# Antibody swaps against a WYL domain-containing protein

The target, a WYL domain-containing protein from Bacillales (residues written without a prefix): MKPYELHNMIIDDDFDGEEYVTADFTHENQIYSITFRKADLEIINTWIFQGDGTSLPANLPDYIIESIREDVKMSI

The starting antibody Fv (H: for heavy, L: for light, each chain numbered sequentially): VH: EVQLVESGGGLVQPGGSLRLSCAASGFKVKLTDMNWVRQAPGKGLEWVGQIELGAKDDTTHYAESVKGRFTISRDDSKNSLYLQMNSLKTEDTAVYYCARLEITWERMDYWGQGTTVTVSS VL: DIVMTQTPLSLSVTPGQPASISCKSSQSLDDGNGFILINWVLQKPGQSPQRLIYEVSNRSSGVPDRFSGSGSGTDFTLKISRVEAEDVGVYYCMQMGDPFTFGQGTKLEIK

Structure prediction before any mutation:
């Protein structure tokens, strides 16, 4: 059983047409997002969403990041 | 742009069956949790159920009022969500919406326009 | 199941006046870490529902700043600082537990 719950993987592009995948998930009752560049699955950013309506850069353990990267890879 | 379009509603007798469809565009349904919500005439909104994104073994959840009678499924090749409704009751009469409900404030929720199901003798 | 109770069920407001809608849950929505999955949804006449407020107080994209949400525990409030004609419709609070549940709705009308 994974220590997180995925809820979506949103594919977006920028003005130059490069695509990104943002995975939204919960982990230890907190909401996170990781955005990957779709072409190579390199991390662009990570966020933790606070209960007061703010978001901050997240610092997630590598094993969670790698597990989410694999989930994204296998799904897209 | 994200769009959700429901179809398949109609008139059916109690005890009958009906299958609703939700065609999605602008995203892949296999990549998101998807929901069905209904609204009986003159009543409020009622959550019907959810299918989790495709990485989760087709895990589904249902409101107690429909459990055992309704089944949510997804066809990835058609980018569509389905609601199979069996053993229909007059209480199931409603407008049925499919919805992508987000967990962050930075994205909008998306709802279809709804399809009407009428269960009547 | 968590029951969501809204008051008032109907509200008639002169344009420019404030409005306030209360939502009370049958059990606390705080899980000890400050994270609360409660939303406010508006259904305008003849339209599909749309989210106004996410996670107690966060406005969804495109929602005017005259809408604000607040609350904790079992008591939550949606406020409209200056009601406009376009604000008519039915407002629902919604909690995203297992199962999801909605309040009964509050119908906002212009008088």
């Amino acid at each position: 059983m994974k220590p997180y719950e995925l809820h979506n993987m949103i594919i977006d592009d920028d003005f130059d047409g490069e695509e990104y995948v943002t995975a939204d998930f919960t982990h230890e009752n907190q909401i996170y997002s990781i955005t990957f560049r779709k072409a190579d699955l390199e991390i662009i950013n990570t966020w933790i969403f606070q209960g007061d309506g703010t978001s901050l850069p997240a610092n997630l353990p590598d094993y969670i990041i790698e597990s989410i990267r694999e989930d994204v890879k296998m799904s897209i | 742009e994200v769009q959700l379009v429901e179809s398949g509603g109609g008139l059916v007798q109690p005890g009958g069956s009906l299958r609703l469809s939700c065609a999605a565009s602008g995203f892949k349904v296999k990549l998101t949790d998807m929901n069905w919500v209904r609204q009986a005439p003159g009543k409020g909104l009622e959550w019907v159920g959810q299918i989790e994104l495709g990485a989760k073994d087709d895990t589904t959840h249902y409101a107690e009022s429909v459990k055992g009678r309704f089944t949510i499924s997804r066809d990835d090749s058609k980018n569509s969500l389905y609601l199979q409704m069996n053993s229909l009751k007059t209480e199931d009469t409603a407008v049925y919406y499919c919805a992508r409900l987000e967990i962050t404030w930075e994205r909008m929720d998306y709802w279809g326009q709804g399809t009407t199901v009428t269960v009547s003798s | 199941d968590i029951v969501m109770t809204q008051t008032p069920l109907s509200l008639s407001v002169t344009p420019g006046q404030p409005a306030s809608i209360s939502c009370k849950s049958s059990q606390s929505l705080d899980d000890g870490n400050g994270f609360i999955l409660i939303n406010w949804v508006l259904q305008k006449p003849g339209q599909s529902p749309q989210r106004l407020i996410y996670e107690v107080s966060n406005r969804s994209s495109g929602v005017p700043d005259r809408f604000s949400g607040s609350g904790s525990g079992t008591d939550f409030t949606l406020k409209i600082s200056r009601v406009e004609a376009e604000d008519v419709g039915v407002y629902y609070c919604m909690q995203m537990g297992d199962p999801f549940t909605f309040g009964q709705g509050t119908k906002l009308e212009i008088k």

All structures and binding outcomes here are computed predictions, and none is an experimental measurement.

## 1. What happens with H:L31Y and L:D31Y?

Computed binding goes down sharply, and the starting design remains the parent. In CDR-H1, H:L31 makes a backbone-to-backbone hydrogen bond with M9 and rests against M9, I11 and S75, while L:D31 in CDR-L1 only grazes N29. The mutant cannot be placed reliably on the target. Tyrosine may be too bulky for the leucine's site, but either swap could be responsible.

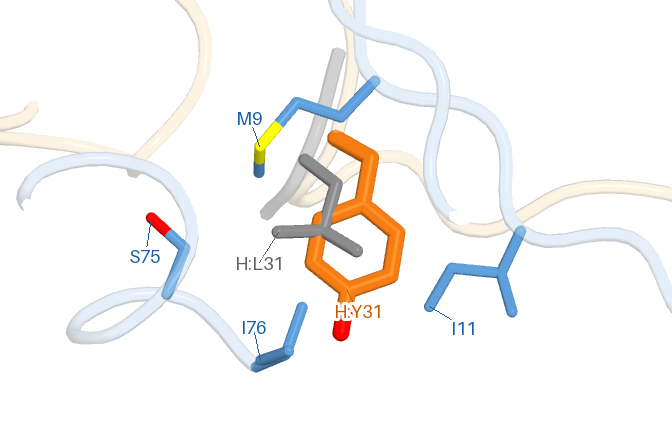
H:L31Y beside M9, I11, S75 and I76, with the old side chain gray, the new one orange and target residues blue. Each close-up shows one of several predicted models, with close polar atoms joined by dashes; the text counts only contacts that most of the models share.

## 2. How do H:L53I, L:N33S and L:F35V fare together?

The mutant comes out behind in the prediction and is dropped. H:L53 in CDR-H2 lies along L6, H7, N8 and M9, whereas isoleucine, which branches nearer the backbone, misses M9. In CDR-L1, L:S33 trades contact with N29 for a backbone hydrogen bond to Q30, and L:V35 still meets I31. Elsewhere, H:K56 loses its salt bridge to E5 and H:W105 leaves T54, so several losses may add up.

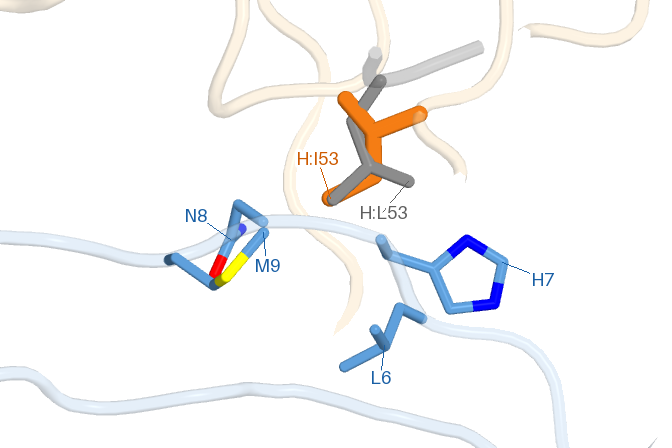
H:L53I next to target residues L6, H7, N8 and M9.

## 3. What comes of H:L31F, H:T104H and L:F35Y?

The calculation strongly disfavors them. In the parent, H:L31 touches M9, I11 and S75, H:T104 in CDR-H3 touches F49, and L:F35 touches I31. Each swap adds bulk, so crowding is plausible, but the mutant has no dependable modelled complex to show where.

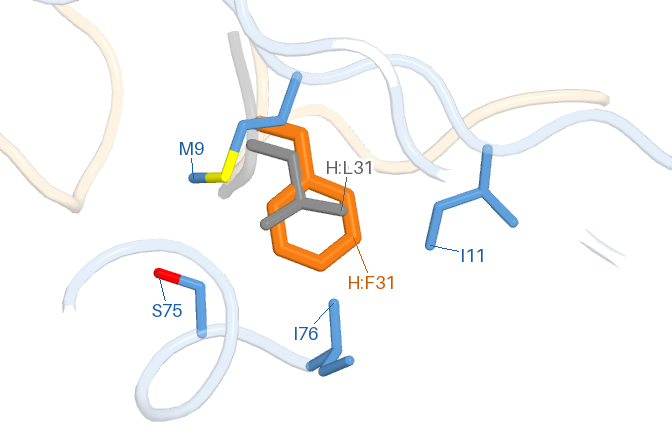
H:L31F with target residues M9, I11, S75 and I76.

## 4. What does H:R100V do alone?

Computed binding goes down, so the arginine stays. This CDR-H3 residue only brushes I10, and valine makes no lasting target contact. However, H:D33 loses a hydrogen bond to H7, H:I103 loses contact with D24, and H:E102 no longer sits near D24. The arginine probably helps position its neighbors, a role that its own slight contact would not reveal.

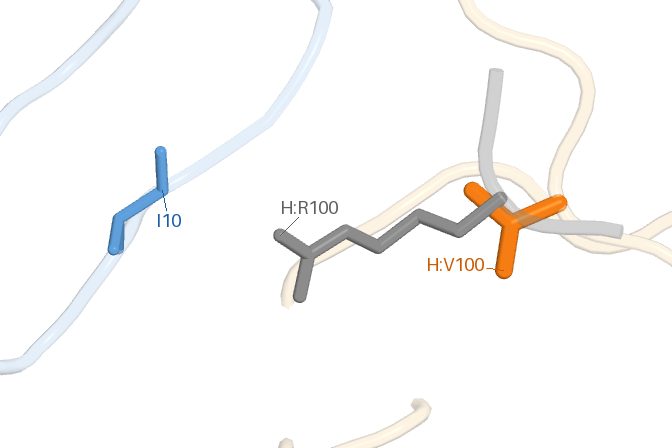
H:R100V near target residue I10.

## 5. How does H:L31V with L:N33G compare with the parent?

It falls behind in the prediction. Valine keeps the backbone hydrogen bond and contact with M9 but no longer reaches I11 or S75, and H:L53 also loses M9. L:G33 gives up N29 for a backbone hydrogen bond to Q30. Thinner packing around the shorter valine is a likely cost, though the swaps are not separated.

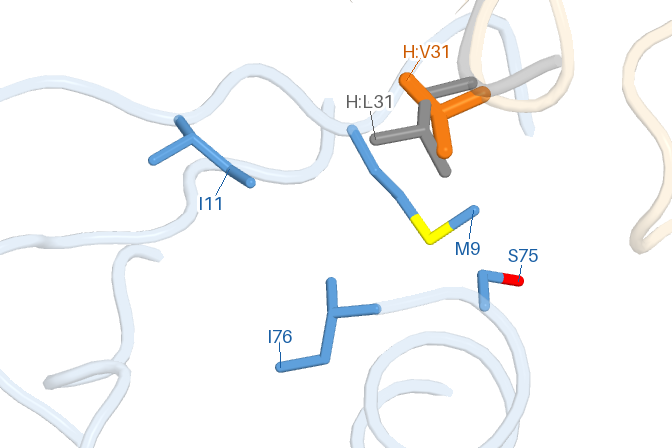
H:L31V beside target residues M9, I11, S75 and I76.

## 6. What if H:L31V is paired with H:R107L?

Computed binding drops steeply, and no reliable placement emerges. The parent's H:R107, in CDR-H3, leans on I10 and forms a salt bridge with D24, which uncharged leucine cannot do. Since mutant 5 holds its place with the same valine, suspicion falls on the lost arginine, alone or combined with the shortening of H:L31.

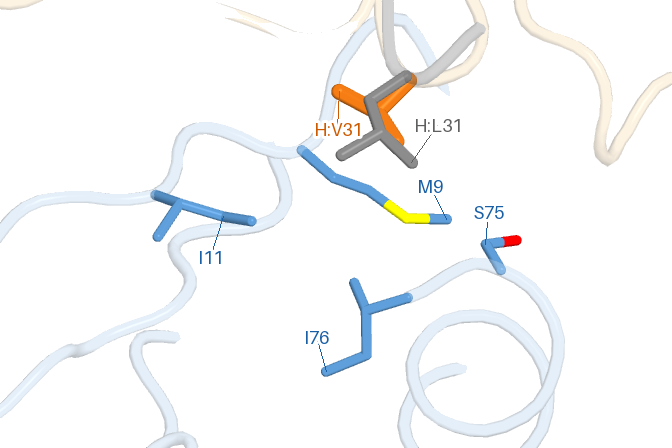
H:L31V overlaid on the parent's pose, with M9, I11, S75 and I76.

## 7. What is the effect of H:E102L?

Computed binding goes up, and this mutant becomes the parent. The CDR-H3 glutamate hydrogen-bonds to N8 but sits close to D24, another negative charge. Leucine rests against N8 and carries no charge. Nearby, H:T104 gains a hydrogen bond and packing with D24, while H:R107 moves its salt bridge from D24 to D12. Relief of repulsion and these new contacts appear to outweigh the lost hydrogen bond.

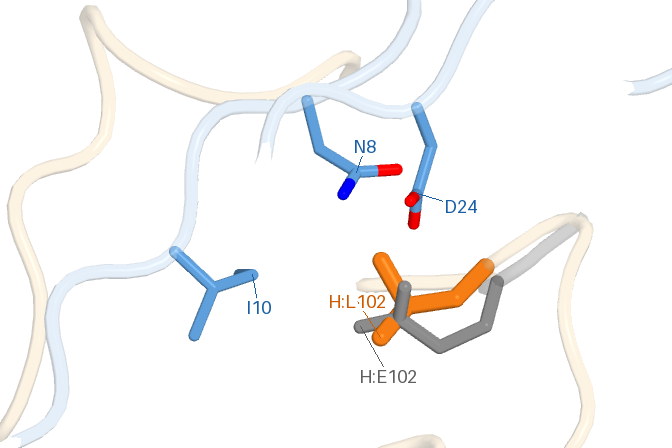
H:E102L among target residues N8, I10 and D24.

## 8. Where do H:T32F, H:K56N and H:D57G lead?

The mutant comes out ahead in the prediction, and all three swaps carry forward. In CDR-H1, threonine touches only N8, while the larger phenylalanine also covers I10. In CDR-H2, H:N56 gives up the salt bridge to E5 but still touches L6 and hydrogen-bonds to its backbone. Neither H:D57 nor H:G57 makes a stable target contact.

Elsewhere, L:F35 gains F49 and Q50, and H:D33 loses a hydrogen bond to H7. Added nonpolar packing may help, as may removing an aspartate from a binder facing an acidic target, but no single swap can take the credit.

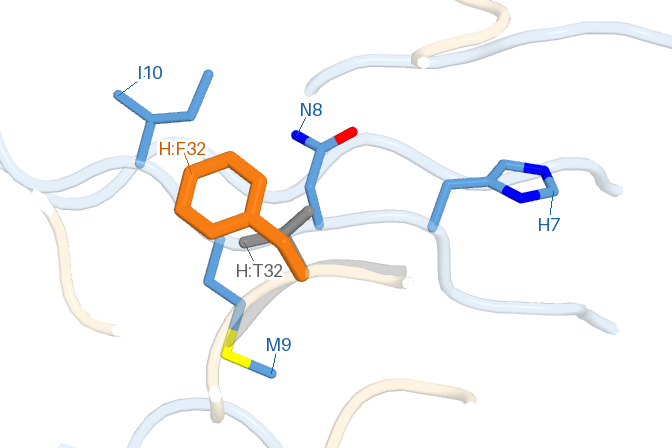
H:T32F alongside target residues H7, N8, M9 and I10.

## 9. How do H:D33H and H:E106T perform?

The calculation favors the pair, making this the new parent. H:H33 in CDR-H1 stays against H7, though without the aspartate's backbone-to-backbone hydrogen bond. H:T106 in CDR-H3 touches F49, as the glutamate does. These contacts do not explain the gain. Both swaps remove negative charge, which may suit this acidic target.

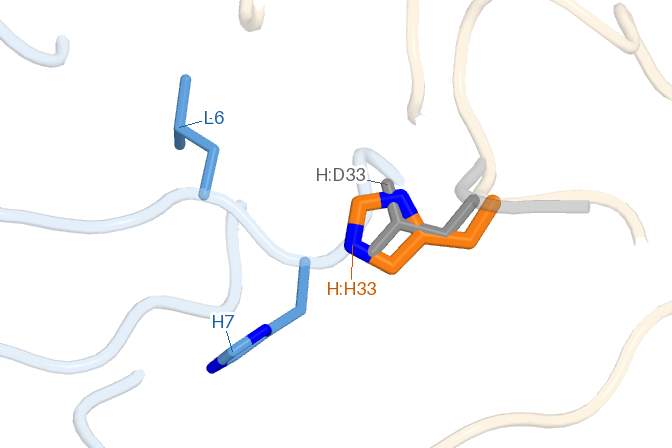
H:D33H next to target residues L6 and H7.

## 10. What follows from H:F32M and H:L53I?

The mutant comes out far behind in the prediction, with its position on the target uncertain. The parent's H:F32 covers N8 and I10, and H:L53 spans L6 through M9. Both swaps preserve nonpolar character while changing shape along the same target strand, which suggests that hydrophobicity alone is not enough here.

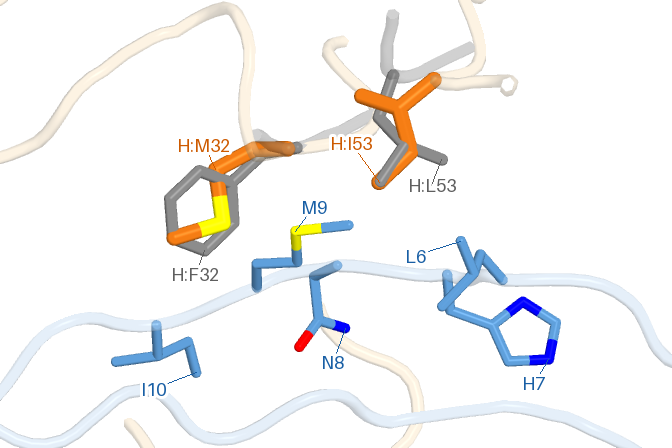
H:L53I and H:F32M along target residues L6 through I10.

## 11. What about H:L53G, H:T106S and L:E55D?

Computed binding falls a long way, and the complex is too uncertain to read. Glycine removes the side chain lying along L6 through M9, and serine trims the residue touching F49. L:E55 in CDR-L2 only skims Q50 and G51. Losing the leucine seems the likeliest cause, although it is not isolated.

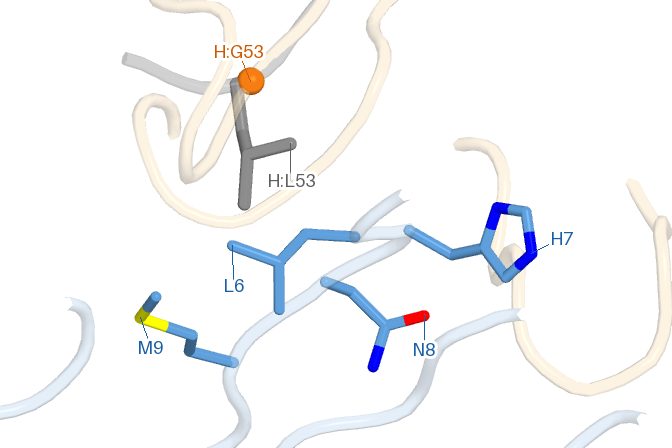
H:L53G overlaid on the parent's pose, with L6, H7, N8 and M9.

## 12. How does the mutant with H:F32L and H:I103Y do?

It is heavily disfavored by the calculation. Yet H:L32 still meets N8 and I10, and H:Y103 in CDR-H3 meets H7 just as the isoleucine does. The contacts leave the drop unexplained: touching the same residues does not guarantee the same predicted binding.

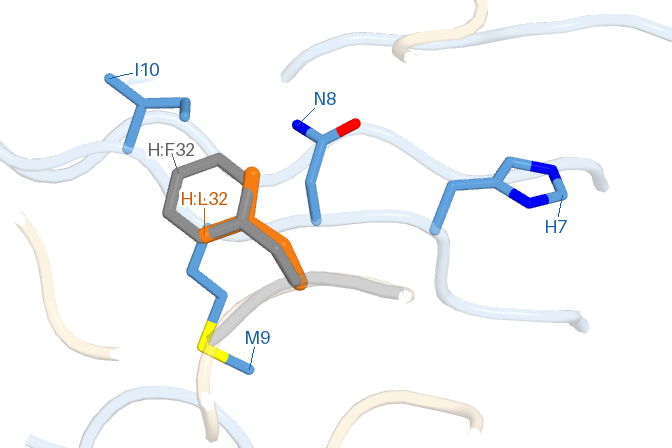
H:F32L beside target residues H7, N8, M9 and I10.

## 13. What does H:T104V do alone?

Computed binding stays about level, and the parent keeps its threonine. Valine has nearly the same shape, with a methyl in place of the hydroxyl. It keeps the packing with D24 and F49 and loses the hydrogen bond to D24. That bond apparently brings little net benefit, or the extra nonpolar surface makes up for it.

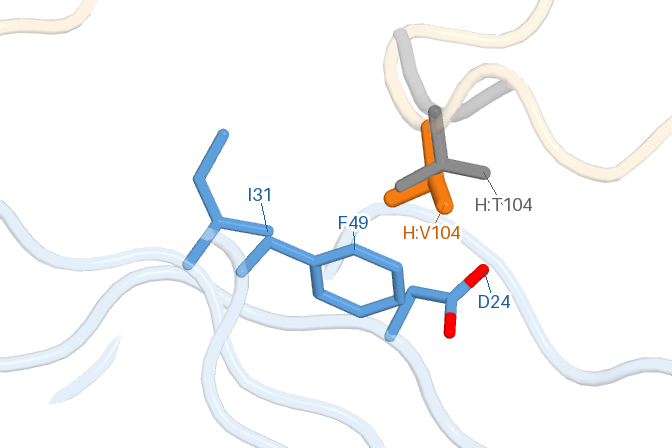
H:T104V among target residues D24, I31 and F49.

## 14. What if H:H33N accompanies H:T104V?

The prediction puts this mutant far behind the parent. The antibody shifts on the target: H:N33 loses H7, H:V104 loses D24 and F49, and neither finds a steady new partner. The salt bridge from H:R107 to D12 also disappears. Because H:T104V alone is about neutral, the result points to H:H33N, at least in the valine's company.

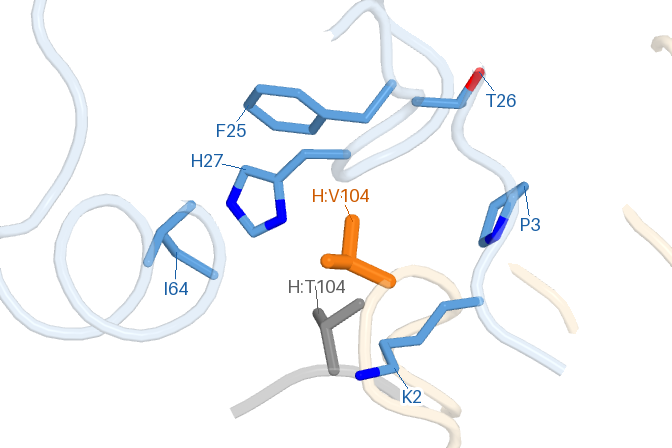
H:T104V with the parent overlaid on the mutant's pose, showing K2, P3, F25, T26, H27 and I64.

## 15. How do H:K30H and H:R107H fare?

Computed binding goes down sharply, leaving no trustworthy model of the complex. In the parent, H:K30 of CDR-H1 hydrogen-bonds to the backbone of S75, and H:R107 touches I10 and pairs with D12. Histidine is shorter than either and mostly uncharged, so lost reach and lost positive charge are both plausible causes.

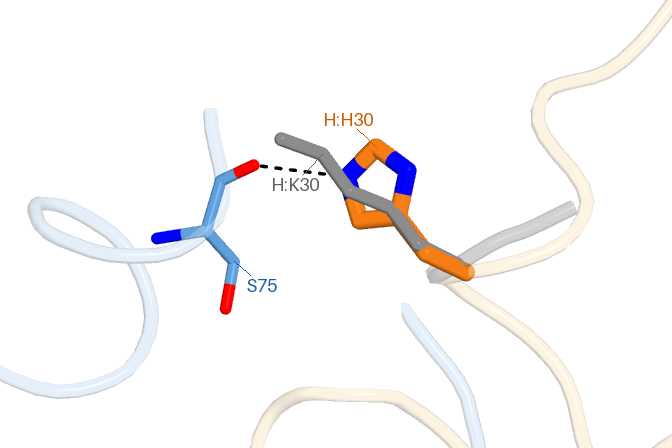
H:K30H near target residue S75.

## 16. What comes of H:L53Y, H:A55N and H:N56I?

The calculation strongly disfavors this CDR-H2 trio and cannot settle where the mutant sits. H:L53 follows L6 through M9, H:A55 lightly brushes K2, L6, M9 and S75, and H:N56 hydrogen-bonds to the L6 backbone. Tyrosine and asparagine may crowd the site, while isoleucine offers no side-chain hydrogen bonding.

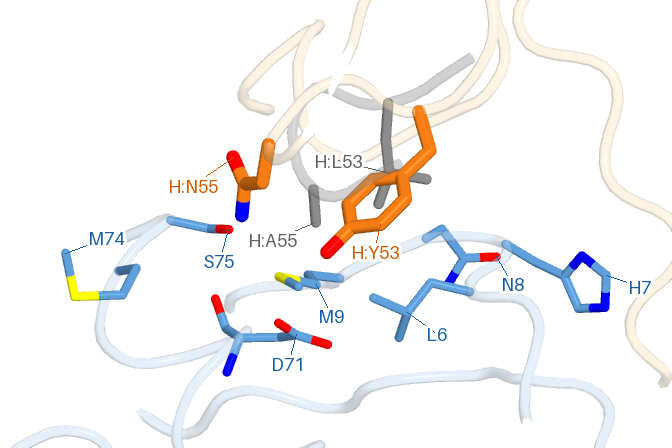
H:L53Y and H:A55N overlaid on the parent's pose, with L6 through M9, D71, M74 and S75.

## 17. What happens with H:N56Y, H:I103S and L:N58E?

This mutant trails far behind in the prediction and has no well-defined placement. The swaps replace the asparagine bonded to the L6 backbone and shrink the side chain against H7. They also put an acid in CDR-L2, where L:N58 grazes G51, D52 and G53. Repulsion from D52 could contribute, but the effects cannot be untangled.

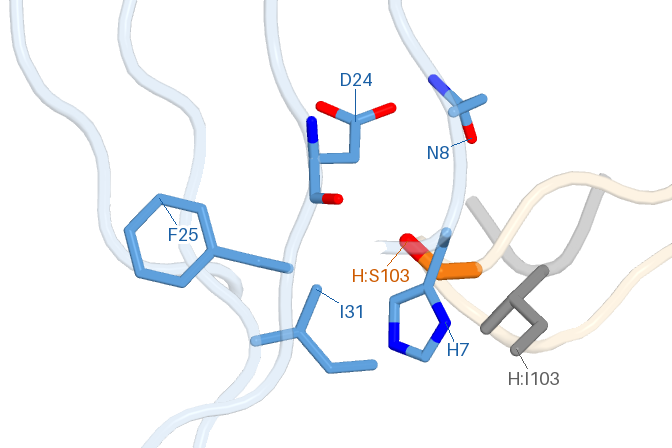
H:I103S overlaid on the parent's pose, with H7, N8, D24, F25 and I31.

## 18. Where do H:N56F, H:T106F and L:F35M lead?

Computed binding drops greatly, and the parent stands. Bulky rings replace small polar residues at L6 and F49, while flexible methionine replaces the ring lying against Q30, I31, F49 and Q50. Crowding or lost aromatic packing may be responsible, though the mutant's modelled complex is too uncertain to tell.

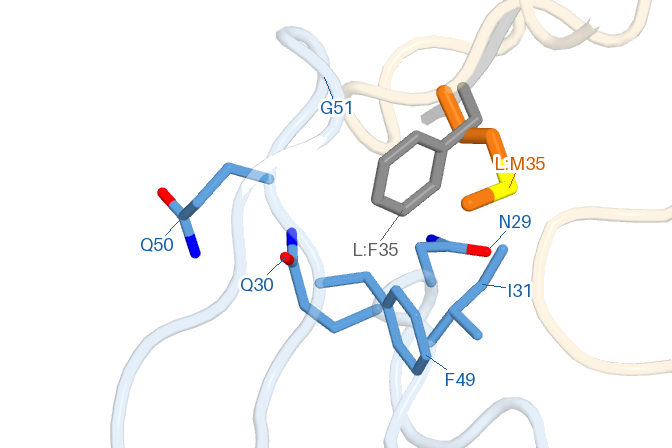
L:F35M overlaid on the parent's pose, with N29, Q30, I31, F49, Q50 and G51.

## Which design is best overall?

Mutant 9 is, and it comes out far ahead of the start in the prediction, with a confidently modelled interface. It carries H:T32F, H:D33H, H:K56N, H:D57G, H:E102L and H:E106T, and its light chain is unchanged.

Its sequence: VH: EVQLVESGGGLVQPGGSLRLSCAASGFKVKLFHMNWVRQAPGKGLEWVGQIELGANGDTTHYAESVKGRFTISRDDSKNSLYLQMNSLKTEDTAVYYCARLLITWTRMDYWGQGTTVTVSS VL: DIVMTQTPLSLSVTPGQPASISCKSSQSLDDGNGFILINWVLQKPGQSPQRLIYEVSNRSSGVPDRFSGSGSGTDFTLKISRVEAEDVGVYYCMQMGDPFTFGQGTKLEIK

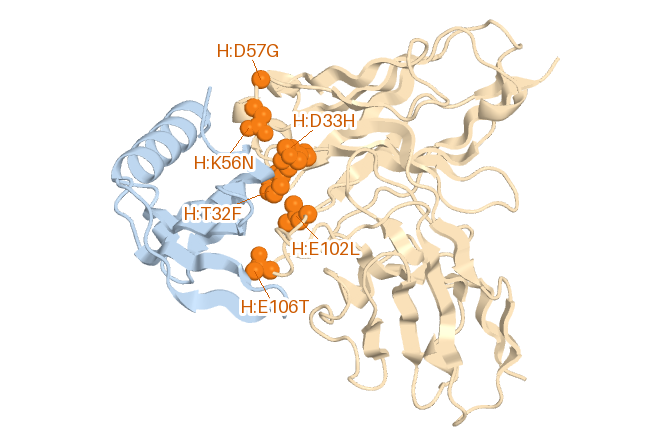
The whole final complex, with the target pale blue, the binder pale orange and side chains that differ from the start as orange spheres.

## What does this target want from a binder?

The predictions favor well-fitted nonpolar side chains along the target strand from L6 to I11: H:L31, H:F32, H:L53, H:L102 and H:I103, joined by the ring of H:H33 at H7. H:L31 also pairs its backbone with M9. A second patch, around F49, takes the aromatic H:W105 and L:F35 and the small H:T104 and H:T106, with valine serving about as well in place of H:T104.

The favored polar contacts come from long, positive side chains at H:R107, reaching D12, and H:K30, reaching the S75 backbone, along with H:N56 at the L6 backbone. H:R100 seems worth keeping as indirect support.

Every favored mutant removes at least one acidic residue, although only H:E102L tests that alone. The predictions therefore argue against negative charge facing this target, especially near D24. They also disfavor mutants that reshape H:L31 or H:L53, or replace H:F32, H:H33, H:I103, H:R107 or L:F35, though most of that evidence comes from combined swaps.